# A nanobody against a Micrococcales flavin reductase, side chain by side chain

A glutamate projects from a strand of flavin reductase from Micrococcales, and the starting nanobody surrounds it with side chains from CDR1 and CDR2. Beside it, CDR3 covers a patch of leucine, valine and alanine and meets the edge of another strand. A structure prediction model supplies every structure and binding outcome here, and none is measured.

Target sequence: MTDASPENRETISEIFKEIFGHHPAGVAIITATDEEGPVGLTASSVSSISADPAILGFSLAARRGSAAHIADADTYLVHLLDAENVELAKTFATHGAPRFGDVMNWETLPTGEPLLTDVSRVLRCRTLTQAQAGPALVFTAEVIEAARNDDPGTPLVYHRRAFHSLGEHSYII

Starting nanobody (VHH): QLQLVESGGGLVQAGGSMRLSCAASRNVSNVWMGWHRQAPGKQRELVAKINVRRTNYADSVKGRFTISRDNTKNTVYLQMNSLKVEDTAVYYCAAIVFSTLRLYWGQGTQVTVSS

Structure prediction before any mutation:
Amino acid sequence: MTDASPENRETISEIFKEIFGHHPAGVAIITATDEEGPVGLTASSVSSISADPAILGFSLAARRGSAAHIADADTYLVHLLDAENVELAKTFATHGAPRFGDVMNWETLPTGEPLLTDVSRVLRCRTLTQAQAGPALVFTAEVIEAARNDDPGTPLVYHRRAFHSLGEHSYII
Amino acid sequence: QLQLVESGGGLVQAGGSMRLSCAASRNVSNVWMGWHRQAPGKQRELVAKINVRRTNYADSVKGRFTISRDNTKNTVYLQMNSLKVEDTAVYYCAAIVFSTLRLYWGQGTQVTVSS
């Protein structure tokens, strides 16, 4: 551990990024809409908070672009991804990538939200709390409608800036 | 669970018209309802779909086919005008229901367009 002047120390922020880079995360896409059309972003911060009532939590790194629209939306969809959805995860994590076009499998729900129809686990949500944490916004959300099919893919994991799939090769007794 | 029942198919001469109907067994929150078709030896293809905000059509049927919906009867319709021999196929009603995220199919109805 170095005890040097501020100019020579590795910052807590740099150490934090390294440590959390080694912490595996699930992957989700959050979608919403407004008068300007559908928006979405990839998130790795979705957590289960409560089962009864059904509540999840997530964070948005900054109030810009798609995140600003999601923060202002009355309702939105949280898509919990599997490994078959990895290209969607990359698309919604890439600034400027084309989204919601004719080649993407998506539909507008009767309630307005953009549904990614290739995803097997989707939660329709309404914000309960929103709080600022530095540049980020932290949400708790009530799950007001849930959707699933019988054919979930293998889990998608984000770790060390790469996407991984769990399966029989990764099973631990 | 959800059953989709098509009706209205049959034999029609080229240039003629036909209306297909699809009744859903119950009123459910759906993502979309629509029609696909499969000609002999070909892949099943989308013909038309409708949700609460818009309709979409395959290029091959634009201007000739119209999809519509009667929510009071849980029914969607496909009005097919100016029919061509190339429209000969089995027509399937389809829907995606939000709660299951599953694609449901009807049994299919044959449409045969004779020259």

Numbering is sequential along each chain and follows no antibody scheme, and the glutamate is target E107. All replacements are in the binder. Each mutant is made from, and compared with, the reference, meaning the best design so far.

## CDR1 and the tip of CDR3

Mutant 1 is W32K/L101S. Binder W32 lies against target E107 and hydrogen-bonds to it, while binder L101 nestles among target L115, S120, A147 and R148. Computed binding goes down, and the starting design remains the reference. The mutant cannot be placed on the target with confidence. Both replacements remove hydrophobic surface, a plausible cost, but their effects cannot be separated.

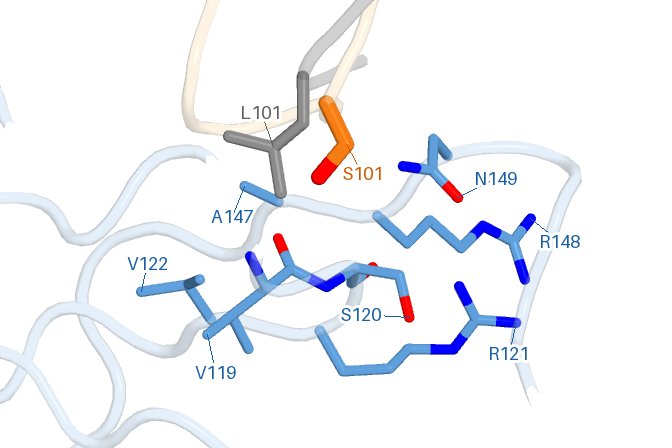
L101S laid onto the reference pose near target S120, A147 and R148, with the old side chain gray, the new one orange and target residues blue. Each close-up shows one of several predicted models, with close polar atoms joined by dashes; the text follows the consensus of the predictions, so the two can differ.

Mutant 2, L101V, changes only that leucine, putting a shorter hydrophobic residue opposite target L115, S120, A147 and R148. It is inferior by the score and is dropped. No reliable pose emerges. Valine branches close to the backbone and reaches less far, so being nonpolar is probably not enough here.

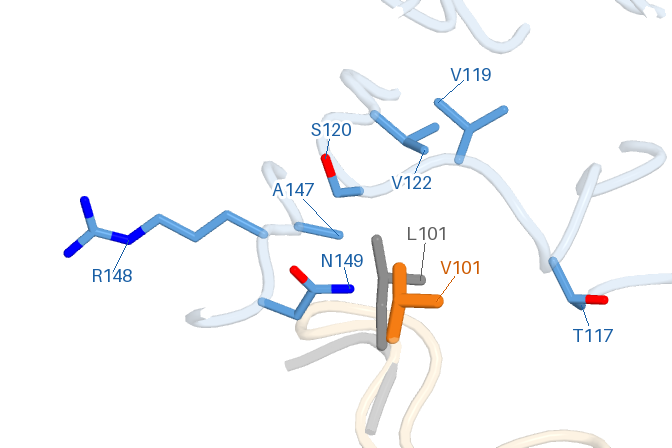
L101V on the reference pose, beside target V119, S120, V122 and A147.

Mutant 3 is T100Y, at a threonine that only grazes target R148 and N149. The calculation disfavors it, and threonine stays. The placement of the binder becomes uncertain, so no contact explains the result, although a large ring may be hard to accommodate at this point in the loop.

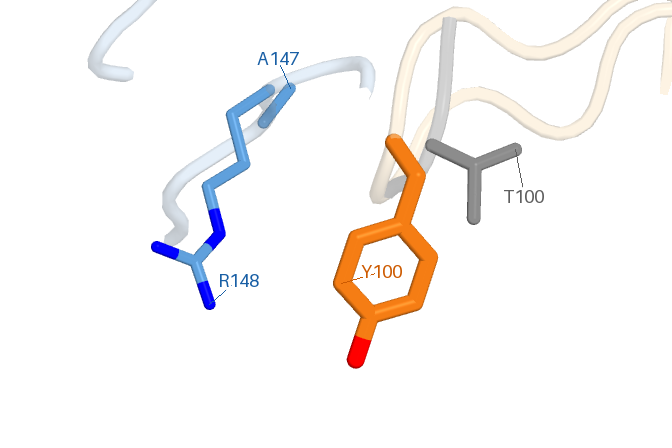
T100Y superimposed on the reference pose, with target A147 and R148.

## CDR2 at the glutamate

Mutant 4, N51S, shortens a CDR2 residue that hydrogen-bonds to target E107. The modelled interaction gets much stronger, and this mutant becomes the reference. Serine keeps the hydrogen bond. Elsewhere, binder R53 gains a salt bridge with target D102, binder K49 loses its salt bridge with E107, and binder L101 moves off target L115. The smaller hydrogen-bond donor may let CDR2 settle more comfortably against the target.

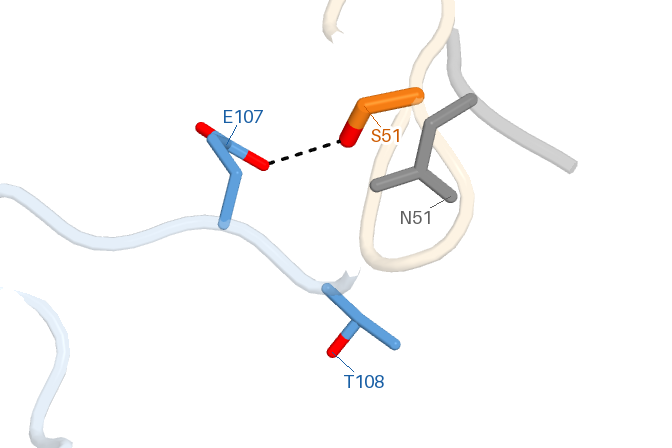
N51S next to target E107 and T108.

## Along CDR3 and CDR1

Mutant 5 is L101H, at a leucine that now rests on target S120, A147 and R148. Computed binding falls sharply, so leucine is retained. There is no dependable pose to inspect. A flat, polar imidazole is presumably a poor substitute for an aliphatic side chain against the methyl group of A147.

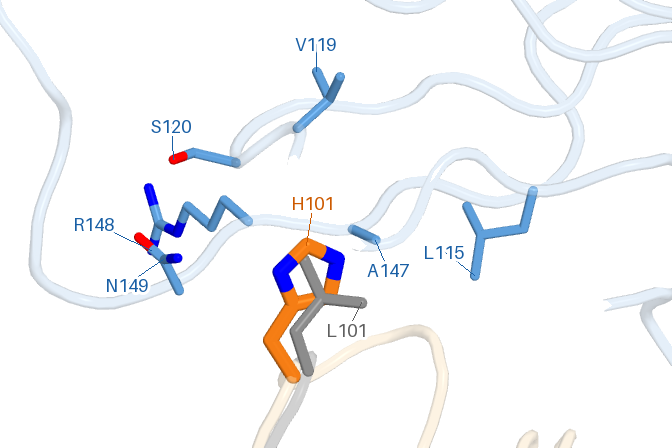
L101H among target L115, S120, A147 and R148.

Mutant 6, I96Y, changes a residue near the start of CDR3 that has no consistent contact with the target. It is superior by the score, and Y96 joins S51 in the reference. The tyrosine just reaches target T117. So light a contact explains little, and the ring might also help by supporting the shape of the loop.

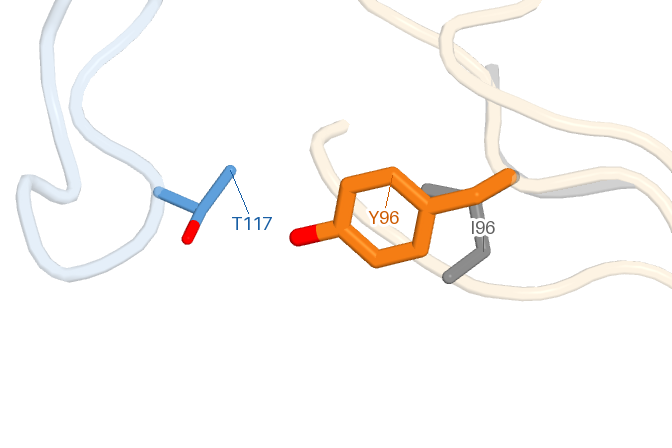
I96Y and target T117.

Mutant 7 is S29L/W32F, both in CDR1. Binder S29 brushes target P110 and E145, and in this reference W32 no longer holds a steady contact. The calculation favors the pair, and both are carried forward. L29 packs against P110, F32 lightly meets target E107, and binder V31 gains contact with target L109. Leucine against a proline ring is a reasonable source of the gain, but neither replacement is tested alone here.

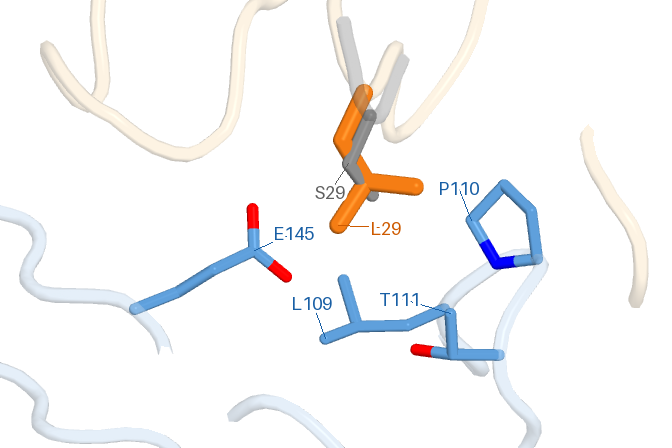
S29L near target L109, P110, T111 and E145.

## CDR3 at the strand edge

Mutant 8, R102K, exchanges one positive side chain for another. The arginine, which forms a salt bridge with target D150 in the starting design, only skims it in the current reference. Computed binding is essentially unchanged, and R102 stays. Lysine does form a salt bridge with D150. An ion pair on a loop may return little more than it costs to remove water from the charges.

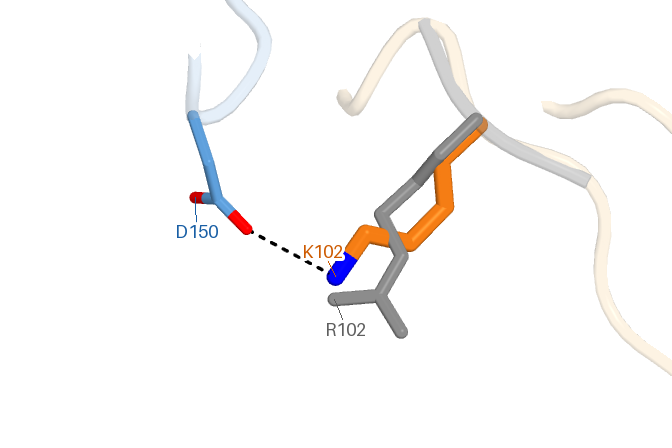
R102K opposite target D150.

Mutant 9 is S99I. The backbone of binder S99 hydrogen-bonds to the backbone of target R148. The mutant is about level with the reference by the score and is not kept. The hydrogen bond persists, and binder L29 picks up contact with target T111. A bond between main chains does not use the serine hydroxyl, which probably explains the tolerance.

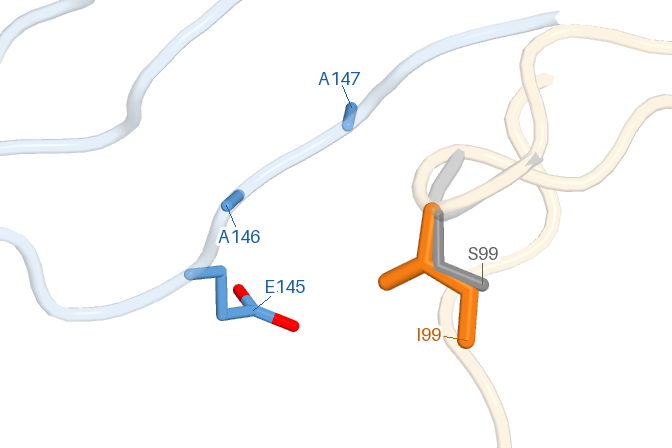
S99I alongside target E145, A146 and A147.

Mutant 10, L101K, puts a charge where leucine now sits against target S120, A147, R148 and N149. It is strongly disfavored by the calculation and is discarded. The binder finds no well-defined position. Lysine has ample length but lacks the branched tip of leucine, and its charge may be costly to shield from water, especially near R148.

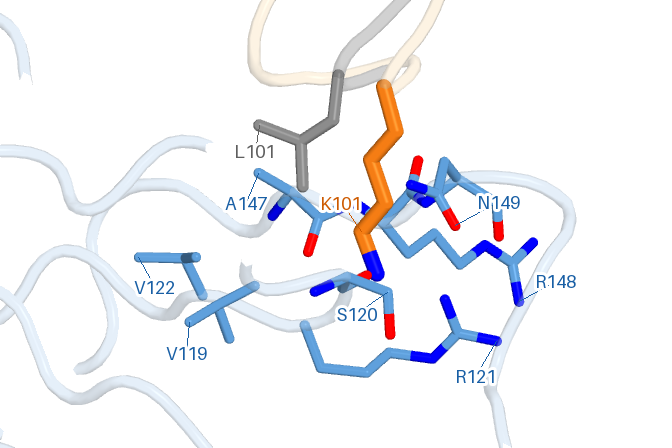
L101K overlaid on the reference pose, with target S120, R121, A147 and R148.

Mutant 11 is T100W/L101Y. Binder T100 lies at the fringe of target R148 and N149, while L101 presses on those residues and on S120 and A147. The modelled interaction gets much weaker, and the reference stands. No trustworthy pose results. Adjacent aromatic rings may crowd the loop tip, in line with T100Y and L101H, though the share of each replacement is unknown.

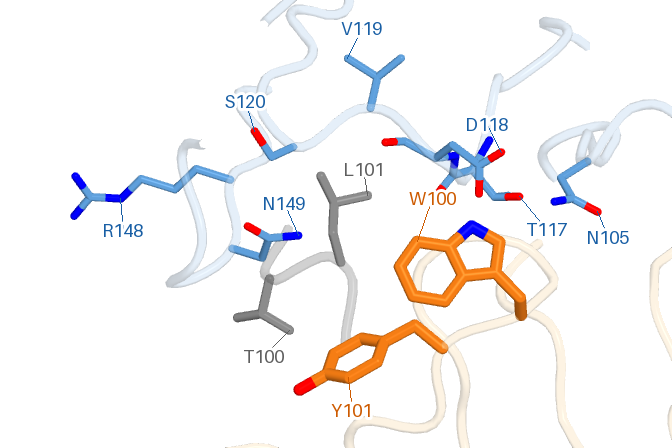
T100W/L101Y placed on the reference pose near target T117, S120, R148 and N149.

## CDR2 and the rim of CDR1

Mutant 12 is S51F/R53F. Binder S51 hydrogen-bonds to target E107. Binder R53 forms a salt bridge with target D102, hydrogen-bonds to the backbone of target W106, and lies along W106, E107 and T108. The mutant is far inferior by the score, and neither replacement is kept. Its pose is too uncertain to read. Phenylalanine side chains can make none of those polar bonds, and a ring at 51 may also be too large, so either change could be responsible.

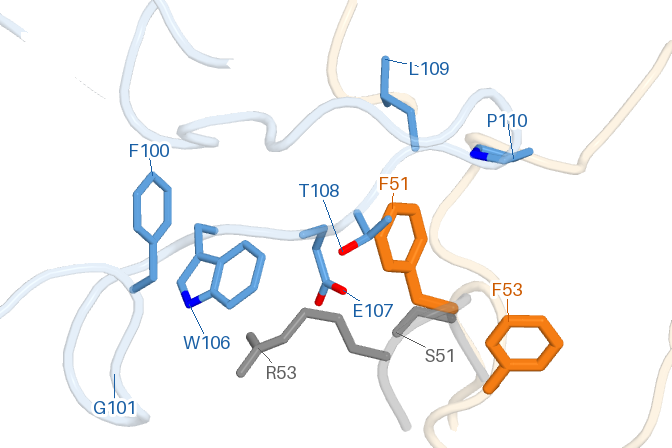
S51F/R53F on the reference pose, facing target F100, W106, E107 and T108.

Mutant 13, N30I, alters a CDR1 residue in marginal contact with target P110. Computed binding goes up, and I30 enters the reference. Isoleucine is just as loosely engaged with P110, but its neighbour L29 now also rests on target E145. The benefit may be indirect, with the β-branched residue steadying CDR1 in a useful shape.

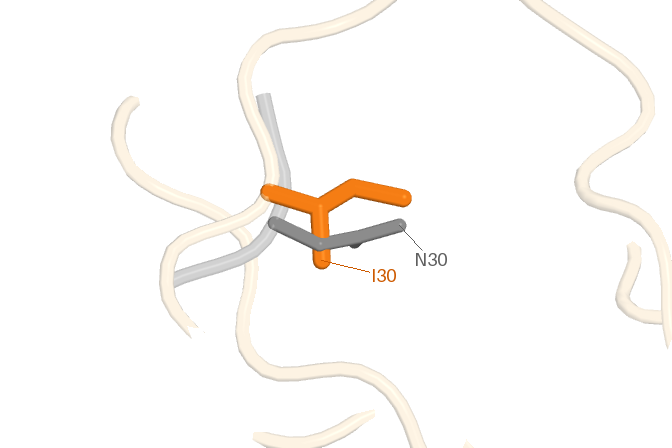
N30I, with no target residue near enough to be drawn.

## The two flanks of the site

Mutant 14 is L101T, at the leucine lodged against target S120, A147, R148 and N149. The modelled interaction weakens, and the reference is unchanged. Threonine loses S120 and keeps only glancing contact with the others, although binder F98 gains contact with target A146. Like the similarly shaped valine, it seems too short to fill the space.

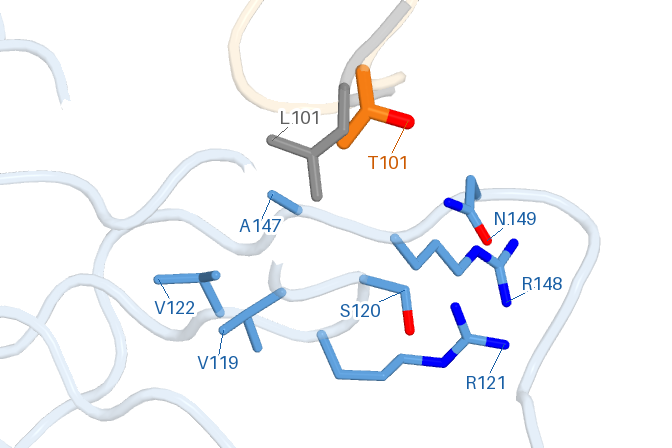
L101T beside target S120, A147, R148 and N149.

Mutant 15, F32W/R53S, restores the starting tryptophan and shortens the CDR2 arginine. Binder F32 now leans on target E107, while R53 runs along target W106, E107 and T108 and hydrogen-bonds to the W106 backbone. The pair is disfavored by the calculation and is set aside. W32 scarcely meets E107, and S53 only brushes E107 and T108. Binder R54 takes over the bond to W106 but gives up its own salt bridge with target D102, and binder V52 gains contact with target P110. Losing the long arginine is a likely cost, though the tryptophan may contribute too.

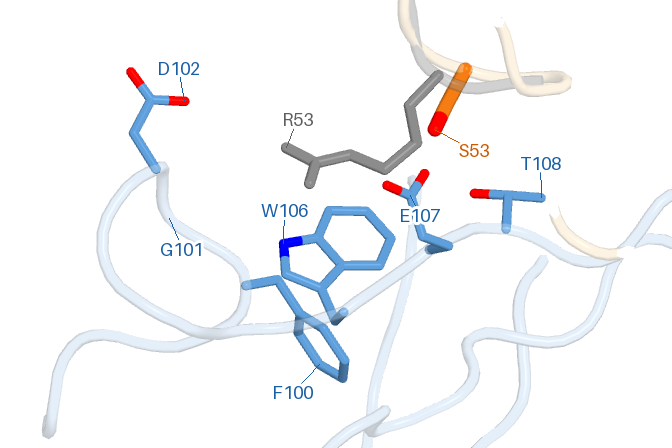
R53S near target D102, W106, E107 and T108.

Mutant 16, L101D, introduces a carboxylate where leucine meets target S120, A147, R148 and N149. Computed binding drops steeply, and leucine stays. Aspartate contacts and hydrogen-bonds to N149 but leaves the rest of the patch. Farther away, binder R53 gains a hydrogen bond to the backbone of target G101, binder F98 reaches target A146, and binder F32 loses its packing on target E107. The new bonds apparently cannot repay the lost nonpolar contact and the cost of partly burying a charge.

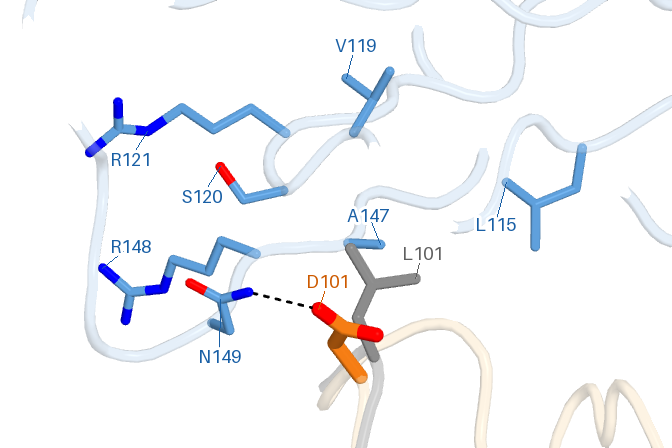
L101D with target S120, A147, R148 and N149.

## The CDR3 main chain

Mutant 17 is S99F/T100N. Binder S99 pairs with target R148 backbone to backbone, and T100 makes slight contact with R148 and N149. The calculation has no clear preference, so the reference is retained. F99 preserves the backbone bond, and N100 sits as lightly as threonine does. Both replacements appear to be tolerated, although opposing effects could cancel.

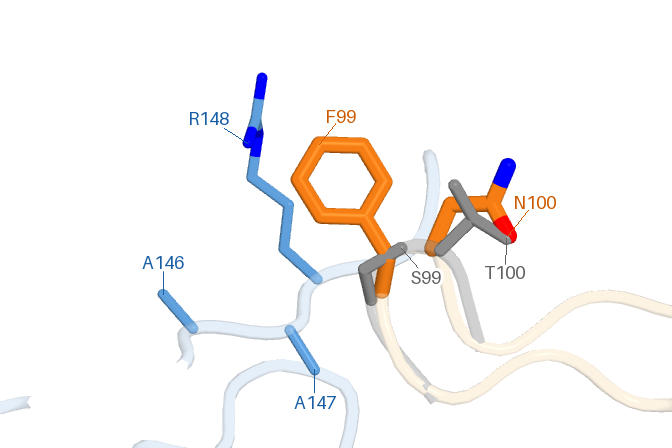
S99F/T100N next to target A146, A147 and R148.

Mutant 18 repeats S99I, now in the reference that carries I30, where S99 still bonds to the backbone of target R148. The modelled interaction is about as strong as before, and serine remains. Isoleucine again maintains the bond. That serine, isoleucine and phenylalanine all do so suggests that this position works mainly through its main chain.

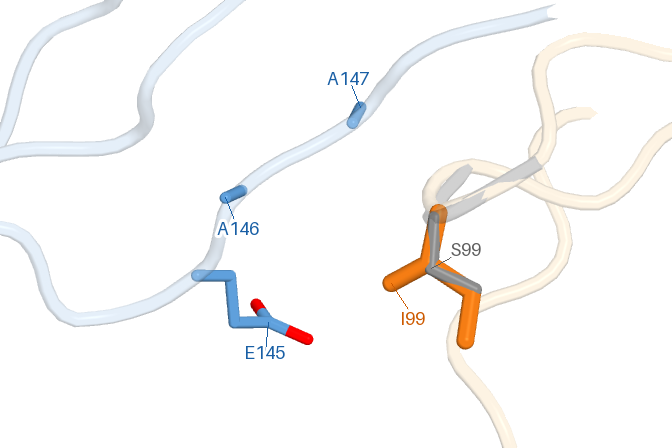
S99I beside target E145, A146 and A147.

## The whole interface

The best design is mutant 13, which carries S29L/N30I/W32F/N51S/I96Y relative to the start. It is far superior to the starting design by the score, and its interface is predicted with confidence.

Final nanobody: QLQLVESGGGLVQAGGSMRLSCAASRNVLIVFMGWHRQAPGKQRELVAKISVRRTNYADSVKGRFTISRDNTKNTVYLQMNSLKVEDTAVYYCAAYVFSTLRLYWGQGTQVTVSS

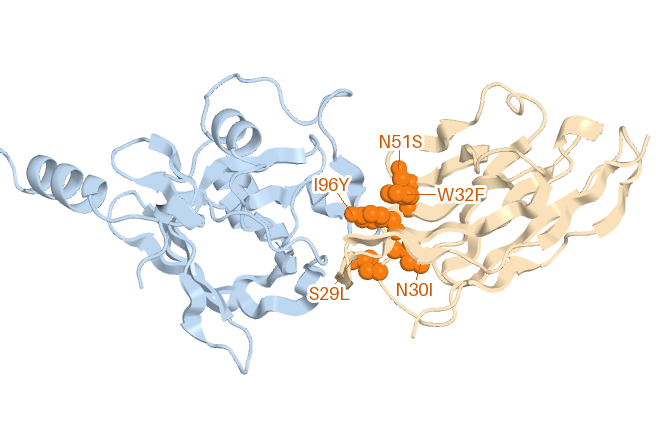
The whole final complex, with the target pale blue, the binder pale orange and the side chains that differ from the start as orange spheres.

Around target E107, the predictions favor compact polar partners with nonpolar residues alongside. Binder S51 donates a hydrogen bond and accounts for the largest predicted gain, K49 again forms its salt bridge in the final design, and V31 and F32 lie against the glutamate. Long positive side chains suit the adjoining surface, where binder R53 follows target W106 to T108 and binder R54 pairs with target D102. The paired replacements that remove R53 are both disfavored.

Across the nonpolar patch, binder F98 covers target L109, L115, V122 and A147 and extends to R124 and E145, though no mutant tests it. At binder position 101 the calculation prefers leucine to every alternative tried. Valine and threonine lower computed binding, and histidine, lysine and aspartate lower it greatly. Position 99 supplies a backbone bond to target R148 and accepts varied side chains, and either arginine or lysine serves at 102, opposite target D150.

At the rim, the predictions favor hydrophobic residues at binder positions 29 and 30 near target P110, the former tested only together with F32, and tyrosine at 96. They argue against large rings at 100, against phenylalanines in place of the polar pair at 51 and 53, and most consistently against shortening L101 or making it polar or charged.